The binder covers one face of the UPF0235 protein Acel_0486 from Acidothermus cellulolyticus. That surface takes in the N-terminal strand and its neighbours, two stretches of loop, and the side of the C-terminal helix, offering both charged and nonpolar side chains. Nothing here has been tested at the bench: the structures and all effects on binding come from a model.

The target sequence is: MRLVIHVRPGSSRATVGGSHNGALIVAVREPAEHGRATDAALAAVAQAFGVPKSQVRLVSGATSRRKIIDVIDGDPVRLAELLAR

The starting binder is an antibody Fv: VH: EVQLQESGPSLVKPSQTLSLTCSVTGDDDDDDFWSWIRKFPGNKLEYMGYIESDGKTYYHPSLKSRISITRDTSKNQHYLQLSSVTTEDTATYYCANNVLDYWGEGTLVTVSA VL: DIVLTQSPATLSVTPGDSVSLSCRASQSIEAELHWYQQKSHESPRLLIKYAKVRESGIPSRFSGSGSGTDFTLSINSVETEDFGMYFCQQNKKEPYTFGGGTKLEIK

Folding the sequences together gives this model.
Amino acid sequence: MRLVIHVRPGSSRATVGGSHNGALIVAVREPAEHGRATDAALAAVAQAFGVPKSQVRLVSGATSRRKIIDVIDGDPVRLAELLAR
Amino acid sequence: EVQLQESGPSLVKPSQTLSLTCSVTGDDDDDDFWSWIRKFPGNKLEYMGYIESDGKTYYHPSLKSRISITRDTSKNQHYLQLSSVTTEDTATYYCANNVLDYWGEGTLVTVSA
Amino acid sequence: DIVLTQSPATLSVTPGDSVSLSCRASQSIEAELHWYQQKSHESPRLLIKYAKVRESGIPSRFSGSGSGTDFTLSINSVETEDFGMYFCQQNKKEPYTFGGGTKLEIK
Repeated sequence: MRLVIHVRPGSSRATVGGSHNGALIVAVREPAEHGRATDAALAAVAQAFGVPKSQVRLVSGATSRRKIIDVIDGDPVRLAELLAR
Repeated sequence: EVQLQESGPSLVKPSQTLSLTCSVTGDDDDDDFWSWIRKFPGNKLEYMGYIESDGKTYYHPSLKSRISITRDTSKNQHYLQLSSVTTEDTATYYCANNVLDYWGEGTLVTVSA
Repeated sequence: DIVLTQSPATLSVTPGDSVSLSCRASQSIEAELHWYQQKSHESPRLLIKYAKVRESGIPSRFSGSGSGTDFTLSINSVETEDFGMYFCQQNKKEPYTFGGGTKLEIK
């Protein structure tokens, strides 16, 4: 399942939920340095969808807060729930 | 809320370059990916391409030799250029975000001598 | 390229009828099929994303089903505001493609 996320690095707590211009908001505590925020965001998405981290892959946007990712075996109903938060 | 508005000439001559501007309002964030789509007479839709926040582009293979999508972050604008147009490029042109849930109003461009 | 074939091309109905619109993909796109409505002189409007997830603000009379290659948009009790064009769209693989559309018109 391919989707767009909006990453918020350096947040006070890690959360997955809500939307910004159609993208799923992914807040992480890690800073936007050396791919740390990106790695944390992929892990947080995996946890939110209940899939292994290896099934969440970056497709594009490595240097951007807005990223296209693939959640292998991701549930679209779960995505809708997360977007609505 | 994001709003998009296309602008540019409504009439272009064959062999010229079609140039359109998309103006984005209500978006405080320059990180979005922006898309161009066109609708031909007869209701056929074609996804033309997108531009990422860092300026990387994707173009439909059939347009790759003629299309350029660019952006000016300081103006909250992105641009479509399509070179060497023919009457077959007559269409309504839309800009949209990458997930295609926010669309501009569209602008009809006619290619005619 | 992934070809999306929509049928029928035109569907003539009376308000209050229930209808189903078909979209068939030339190869599996899993659930990555999205439905749009476009009325005359308007921009496309997203109705259903990921085959079955209704977009916020879309009436519950619209529903989507299917996965793989065969997808259906259903409209229970068509209202006069529902007449127009309906397109399916896939973003599983570039180039992203649209179906040829189904025109829903008053009988």

Binder residues are marked HC (heavy chain) or LC (light chain) and numbered sequentially along each chain; unmarked residues belong to the target. Each mutant is compared with the parent sequence, meaning the best design so far.

## HC Tyr102 and LC Tyr50

Changing HC tyrosine 102 and LC tyrosine 50 to arginine and phenylalanine, respectively, makes predicted affinity fall sharply. In the parent, HC Tyr102 rests against Asn21, while LC Tyr50 lies on Met1, Pro76 and Leu79 and hydrogen bonds to the Arg2 backbone. The model cannot place the mutant reliably, so either the added charge or the missing hydroxyl could be responsible.

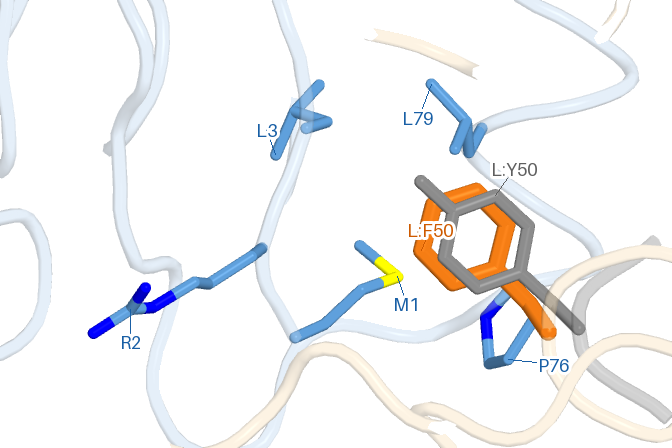
LC tyrosine 50 to phenylalanine beside Met1, Arg2, Pro76 and Leu79, with the old side chain gray, the new one orange and the target's residues blue. The close-ups each come from a single predicted structure, whose polar contacts are dashed; the text follows the consensus of the predictions, so the two can differ.

## HC Asp32 and Val99

With HC aspartate 32 to tyrosine and HC valine 99 to alanine, the Fv is far less likely to bind, by the model. HC Asp32 in CDR-H1 forms a salt bridge with Arg66, and HC Val99 in CDR-H3 leans on Val4. The mutant gives up a charge and trims a hydrophobic side chain at once, and has no dependable pose to tell the effects apart.

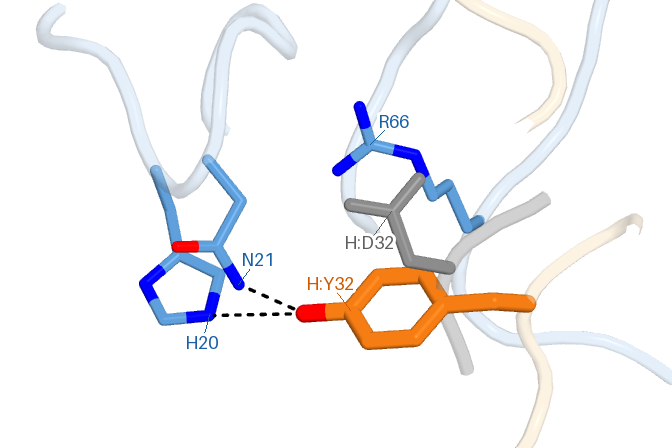
HC aspartate 32 to tyrosine, near His20, Asn21 and Arg66.

## HC Asp32 and Asn97

HC aspartate 32 to threonine, together with HC asparagine 97 to tyrosine, leaves predicted binding essentially unchanged. The Arg66 salt bridge becomes a hydrogen bond from HC Thr32. HC Tyr97 adds another to Arg66 and settles against Asn21, which the asparagine only grazed. These neutral contacts may compensate for the charge pair, but the parent stays.

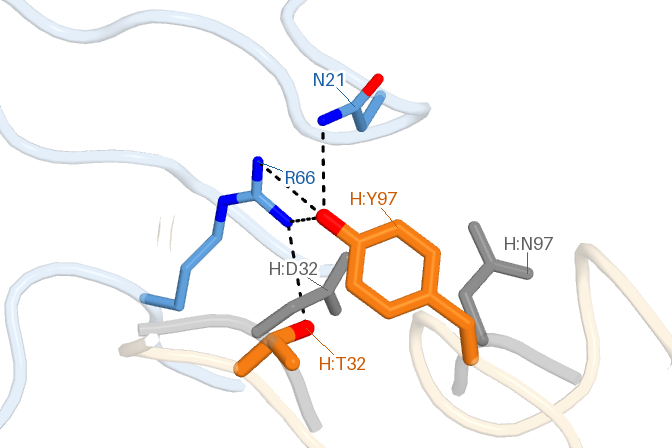
HC aspartate 32 to threonine and HC asparagine 97 to tyrosine, with Asn21 and Arg66.

## LC Glu94

LC glutamate 94 to lysine is predicted to be very harmful. This CDR-L3 glutamate forms a salt bridge with Arg2, which also hydrogen bonds to LC Tyr96. The mutant yields no credible complex, most likely because lysine both breaks the bridge and brings a positive charge up to the arginine.

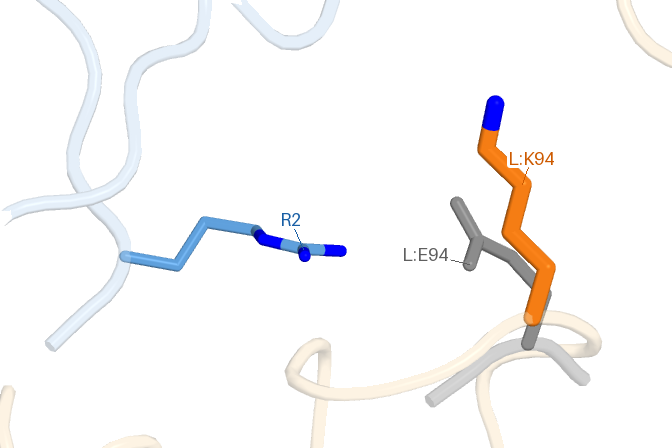
LC glutamate 94 to lysine, next to Arg2.

## LC Glu32

Predicted affinity rises markedly with LC glutamate 32 to asparagine. The CDR-L1 glutamate touches Met1 and Arg2 and hydrogen bonds to the Arg2 backbone, but sits close to the similarly charged Asp70. Asparagine keeps the contacts without the charge.

LC Lys92 now bridges to Asp70 and makes a backbone hydrogen bond to Arg2, although LC Tyr50 loses its own bond and LC Glu30 comes near Asp70. Replacing a repulsion with an ion pair plausibly explains the gain. This mutant becomes the parent sequence.

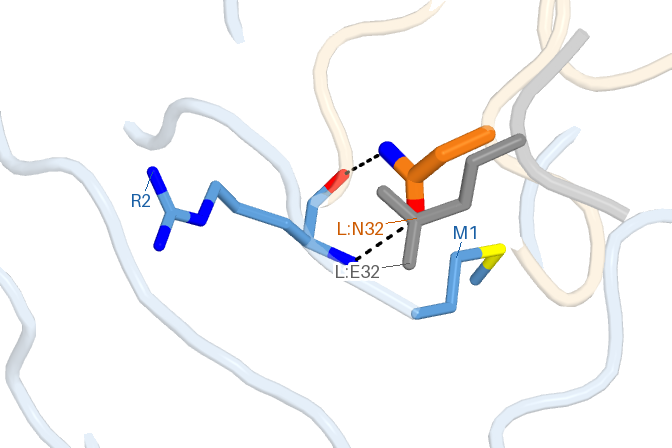
LC glutamate 32 to asparagine, against Met1 and Arg2.

## HC Glu52 and LC Asn32

HC glutamate 52 to tyrosine plus LC asparagine 32 to methionine greatly reduces predicted binding. Both original side chains hydrogen bond to target backbone, HC Glu52 at Gly61 and LC Asn32 at Arg2. The bulkier replacements may suit those close polar contacts poorly, but the pose is too uncertain to say which matters.

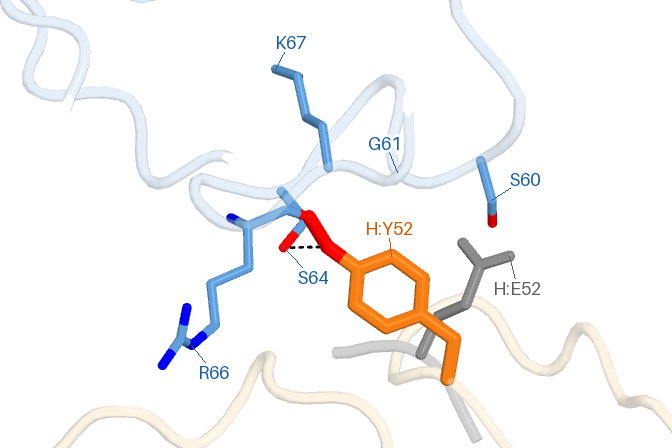
HC glutamate 52 to tyrosine, near Ser60, Gly61, Ser64 and Arg66.

## HC Asp101 and LC Tyr50

A mutant with HC aspartate 101 to tyrosine and LC tyrosine 50 to glutamate is less likely to bind, by the model. HC position 101 only brushes Asn21 and Gly22 with either residue. LC Tyr50 covers Met1, Leu3 and Leu79, whereas the glutamate lies on Met1, Pro76 and Leu79, and the bridge from LC Lys92 to Asp70 disappears. A carboxylate on this nonpolar patch is the likelier culprit.

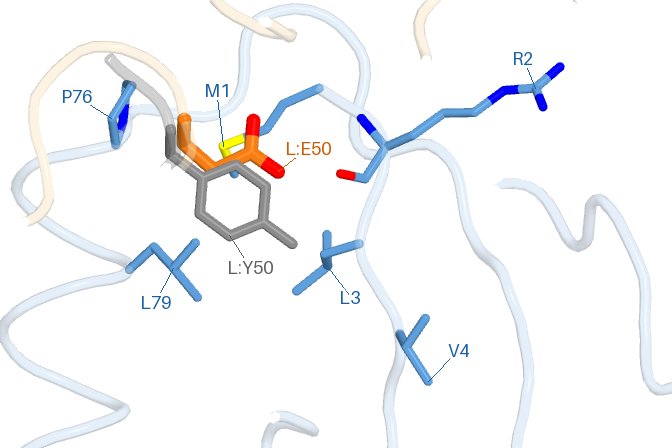
LC tyrosine 50 to glutamate, among Met1, Leu3, Pro76 and Leu79.

## HC Asp32 and LC Lys52

HC aspartate 32 to glutamate and LC lysine 52 to leucine together improve predicted binding. The longer acid preserves the Arg66 salt bridge. LC Lys52 in CDR-L2 has no consistent partner, but leucine meets Pro76 and Val77 on the helix. That added hydrophobic contact may be the source of the gain, which comes despite HC Glu52 losing its bond to Gly61. Both substitutions are carried forward.

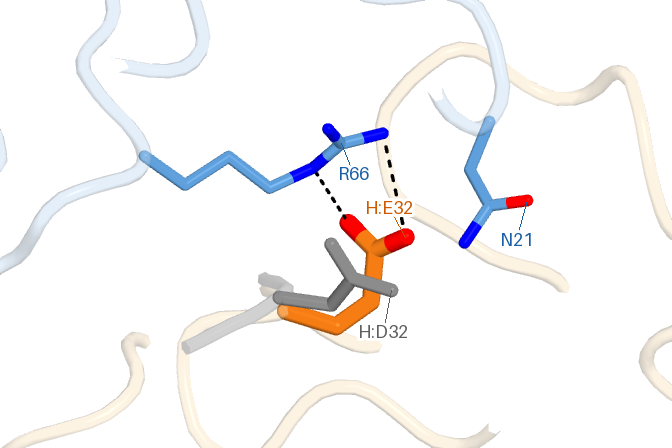
HC aspartate 32 to glutamate, with Asn21 and Arg66.

## LC Tyr50 and Leu52

Predicted affinity falls steeply with LC tyrosine 50 to phenylalanine and LC leucine 52 to aspartate. In the parent these two cover Met1, Leu3, Pro76, Val77 and Leu79; the mutant has no trustworthy pose. Aspartate is an unnatural partner for proline and valine, though LC Phe50 also figured in an earlier large loss and cannot be cleared.

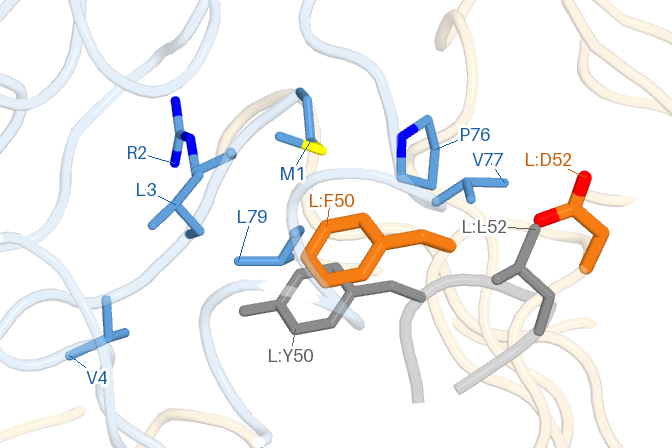
LC tyrosine 50 to phenylalanine and LC leucine 52 to aspartate, facing Met1, Leu3, Pro76, Val77 and Leu79.

## HC Asn98 and Tyr102

The pairing of HC asparagine 98 to aspartate with HC tyrosine 102 to phenylalanine is predicted to be helpful. HC Asn98 hardly reaches Val4 and Ile68, while the aspartate gives Arg66 a second salt bridge. HC Phe102 still lies against Asn21, without the tyrosine's hydrogen bond, and HC Asp29 and HC Glu52 gain bonds to His20 and Ser60. The extra ion pair is a reasonable explanation, though it is not tested alone. Both changes enter the parent sequence.

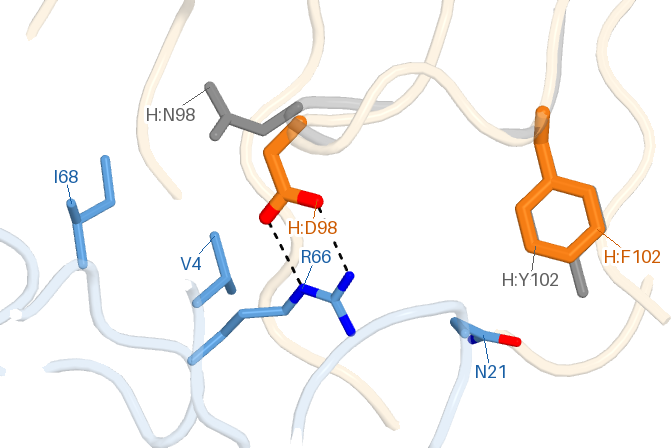
HC asparagine 98 to aspartate and HC tyrosine 102 to phenylalanine, with Val4, Asn21, Arg66 and Ile68.

## HC Asp101 and LC Val53

With HC aspartate 101 to serine and LC valine 53 to isoleucine, predicted affinity rises. The serine is as marginal to Asn21 and Gly22 as the aspartate. LC Val53 touches Ala80, and isoleucine's extra carbon reaches Leu79 too, while LC Leu52 slips off Val77. Better coverage of the helix may account for the result, and both substitutions are kept.

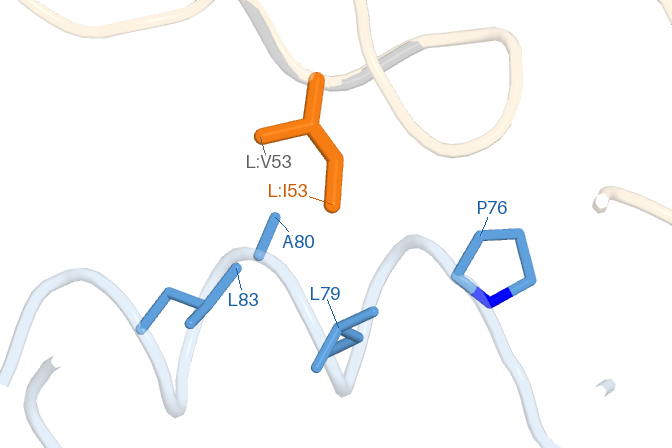
LC valine 53 to isoleucine, beside Pro76, Leu79, Ala80 and Leu83.

## HC Asp27 and Asn97

HC aspartate 27 to glutamate combined with HC asparagine 97 to tryptophan is predicted to be severely harmful. HC Asp27 only skims His20 and Asn21, but HC Asn97 now hydrogen bonds to the Asn21 backbone. Neither replacement holds a contact, and HC Glu32 and HC Asp31 let go of Asn21 and Arg65. Tyrosine was accommodated at HC position 97 in an earlier parent, so the larger indole may exceed the available room.

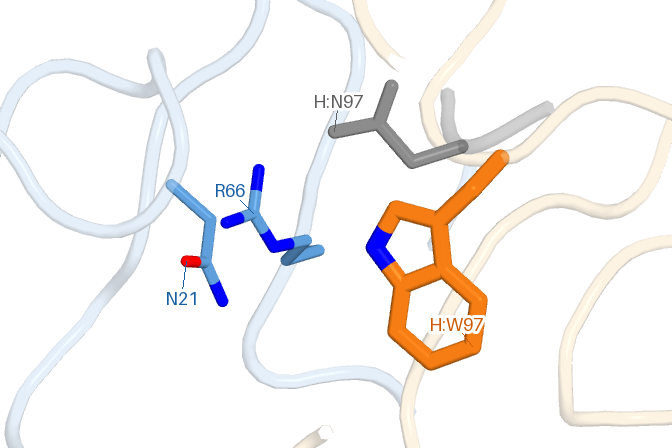
HC asparagine 97 to tryptophan, near Asn21 and Arg66.

## HC Glu32 and Phe33

Predicted binding is about the same after HC glutamate 32 to lysine and HC phenylalanine 33 to serine. The lysine abandons Asn21 and the Arg66 salt bridge, and the serine gives up nearly all of the ring's contact with Ser60, Gly61, Arg66 and Ile68. The contacts do not explain such tolerance, though HC Asp98 remains available to Arg66. The parent is retained.

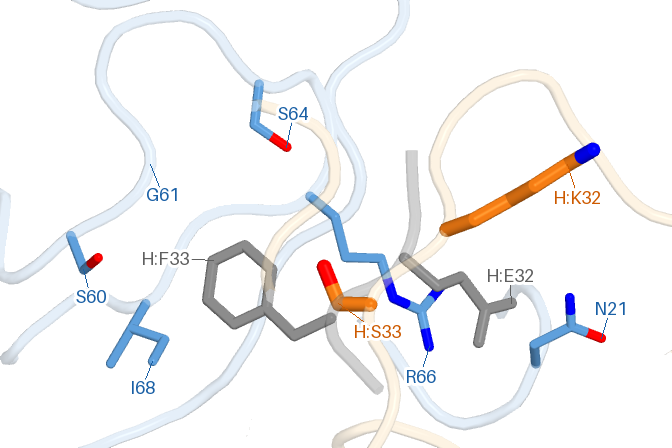
HC glutamate 32 to lysine and HC phenylalanine 33 to serine, with Asn21, Ser60, Gly61, Arg66 and Ile68.

## HC Ser101

HC serine 101 to tyrosine is predicted to be harmless, but brings no gain and is not adopted. The serine brushes Asn21 and Gly22, and the ring only Asn21. This indifference points to LC Glu50 as the cause of the earlier loss involving HC Tyr101.

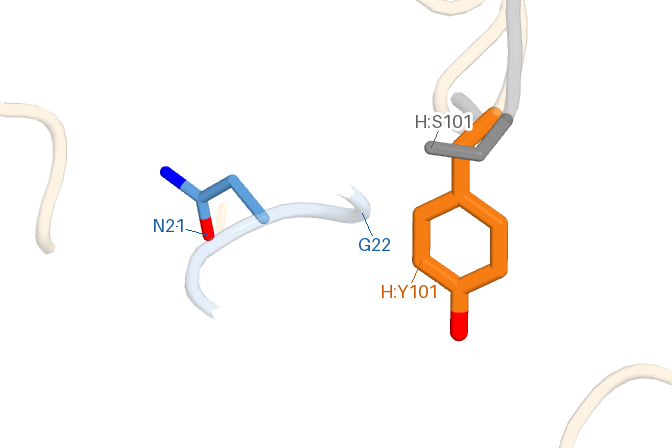
HC serine 101 to tyrosine, by Asn21 and Gly22.

## LC Asn32

LC asparagine 32 to threonine barely moves predicted affinity, so asparagine stays. Threonine reproduces both the contact with Arg2 and the hydrogen bond to its backbone. A small, neutral, polar side chain seems to be what counts here.

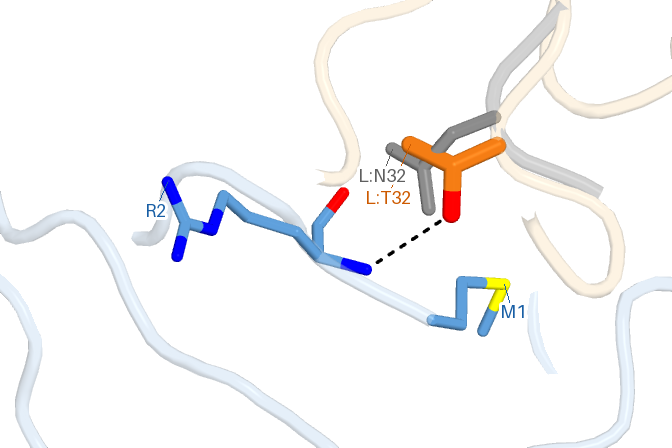
LC asparagine 32 to threonine, with Met1 and Arg2.

## HC Ser101 and Phe102

HC serine 101 to aspartate with HC phenylalanine 102 to leucine makes the Fv no more or less likely to bind, by the model. HC position 101 stays peripheral, and leucine loses the ring's contact with Asn21, which appears dispensable. Neither is kept. Restoring the aspartate at no evident cost also suggests that LC Ile53 drove the gain it shared with HC Ser101.

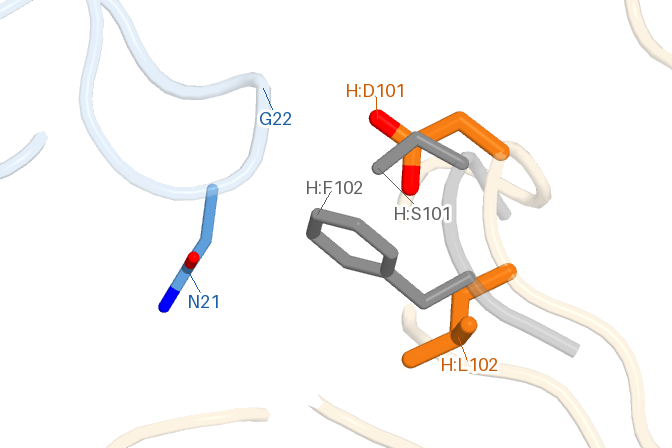
HC serine 101 to aspartate and HC phenylalanine 102 to leucine, near Asn21 and Gly22.

## HC Phe33 and Tyr50

HC phenylalanine 33 to aspartate and HC tyrosine 50 to histidine leave predicted binding much as it was, and the parent stands. Of the phenylalanine's four partners, the aspartate retains only Arg66. The histidine loses a faint contact with Ser60 and Ile68. Once again the HC Phe33 ring seems to matter less than its contacts imply.

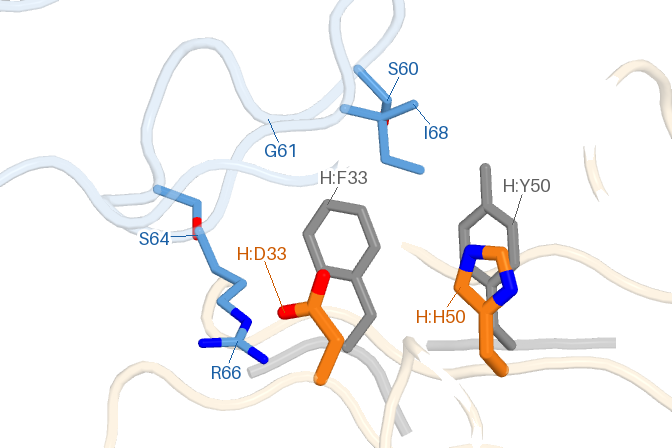
HC phenylalanine 33 to aspartate and HC tyrosine 50 to histidine, with Ser60, Gly61, Arg66 and Ile68.

## HC Asp27 and LC Glu30

For HC aspartate 27 to threonine plus LC glutamate 30 to aspartate, predicted affinity holds level. The threonine turns a glancing contact into a hydrogen bond with Asn21. The shorter LC acid keeps its bond to the Met1 backbone and no longer crowds Asp70. These favorable-looking changes yield no clear benefit, so neither is taken up.

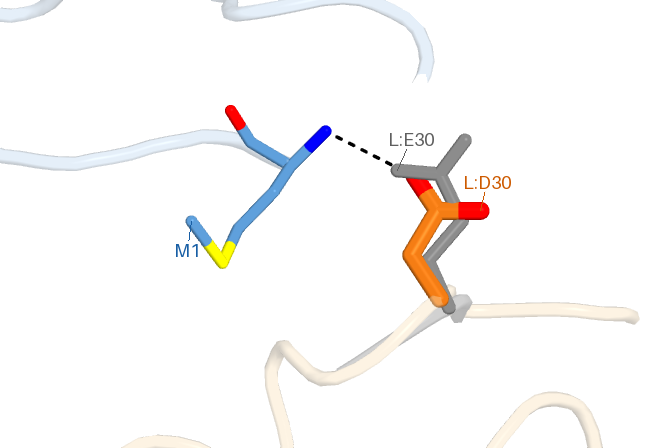
LC glutamate 30 to aspartate, next to Met1.

## What the target asks of a binder

The best design carries HC Glu32, Asp98, Ser101 and Phe102, with LC Asn32, Leu52 and Ile53. It has a confidently modelled interface and is predicted to bind far better than the starting Fv.

Its sequence is: VH: EVQLQESGPSLVKPSQTLSLTCSVTGDDDDDEFWSWIRKFPGNKLEYMGYIESDGKTYYHPSLKSRISITRDTSKNQHYLQLSSVTTEDTATYYCANDVLSFWGEGTLVTVSA VL: DIVLTQSPATLSVTPGDSVSLSCRASQSIEANLHWYQQKSHESPRLLIKYALIRESGIPSRFSGSGSGTDFTLSINSVETEDFGMYFCQQNKKEPYTFGGGTKLEIK

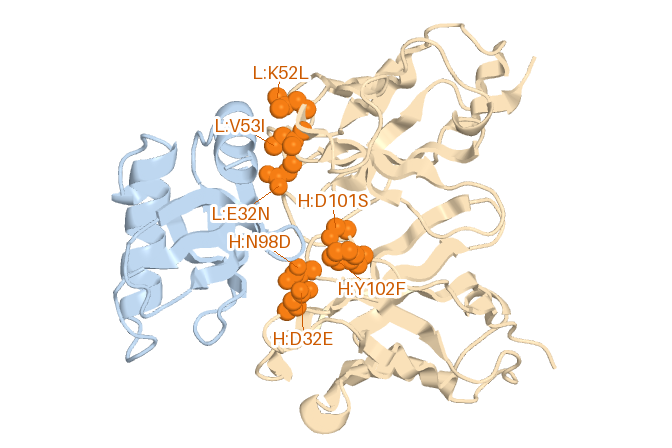
The whole final complex, with the target pale blue, the binder pale orange and the side chains that differ from the start as orange spheres.

The clearest predicted preferences surround Arg2 and Asp70. They favor an acid at LC position 94 for Arg2 and a small neutral hydrogen bonder, asparagine or threonine, at LC position 32, with LC Lys92 pairing with Asp70. On the nonpolar patch of Met1, Leu3, Pro76, Leu79 and Ala80, they favor LC Tyr50 and aliphatic side chains at LC positions 52 and 53, though that evidence comes from paired substitutions.

The heavy chain meets Arg65 and Arg66 with the acids HC Asp31, Glu32 and Asp98, and hydrogen bonds to the surrounding loops. This side is more forgiving, with HC positions 32, 33, 101 and 102 each accepting several residues.

The predictions argue against a positive charge at LC position 94 and an acid at LC position 32. With less certainty, they also disfavor acids on the nonpolar patch, replacing LC Tyr50, and tryptophan at HC position 97.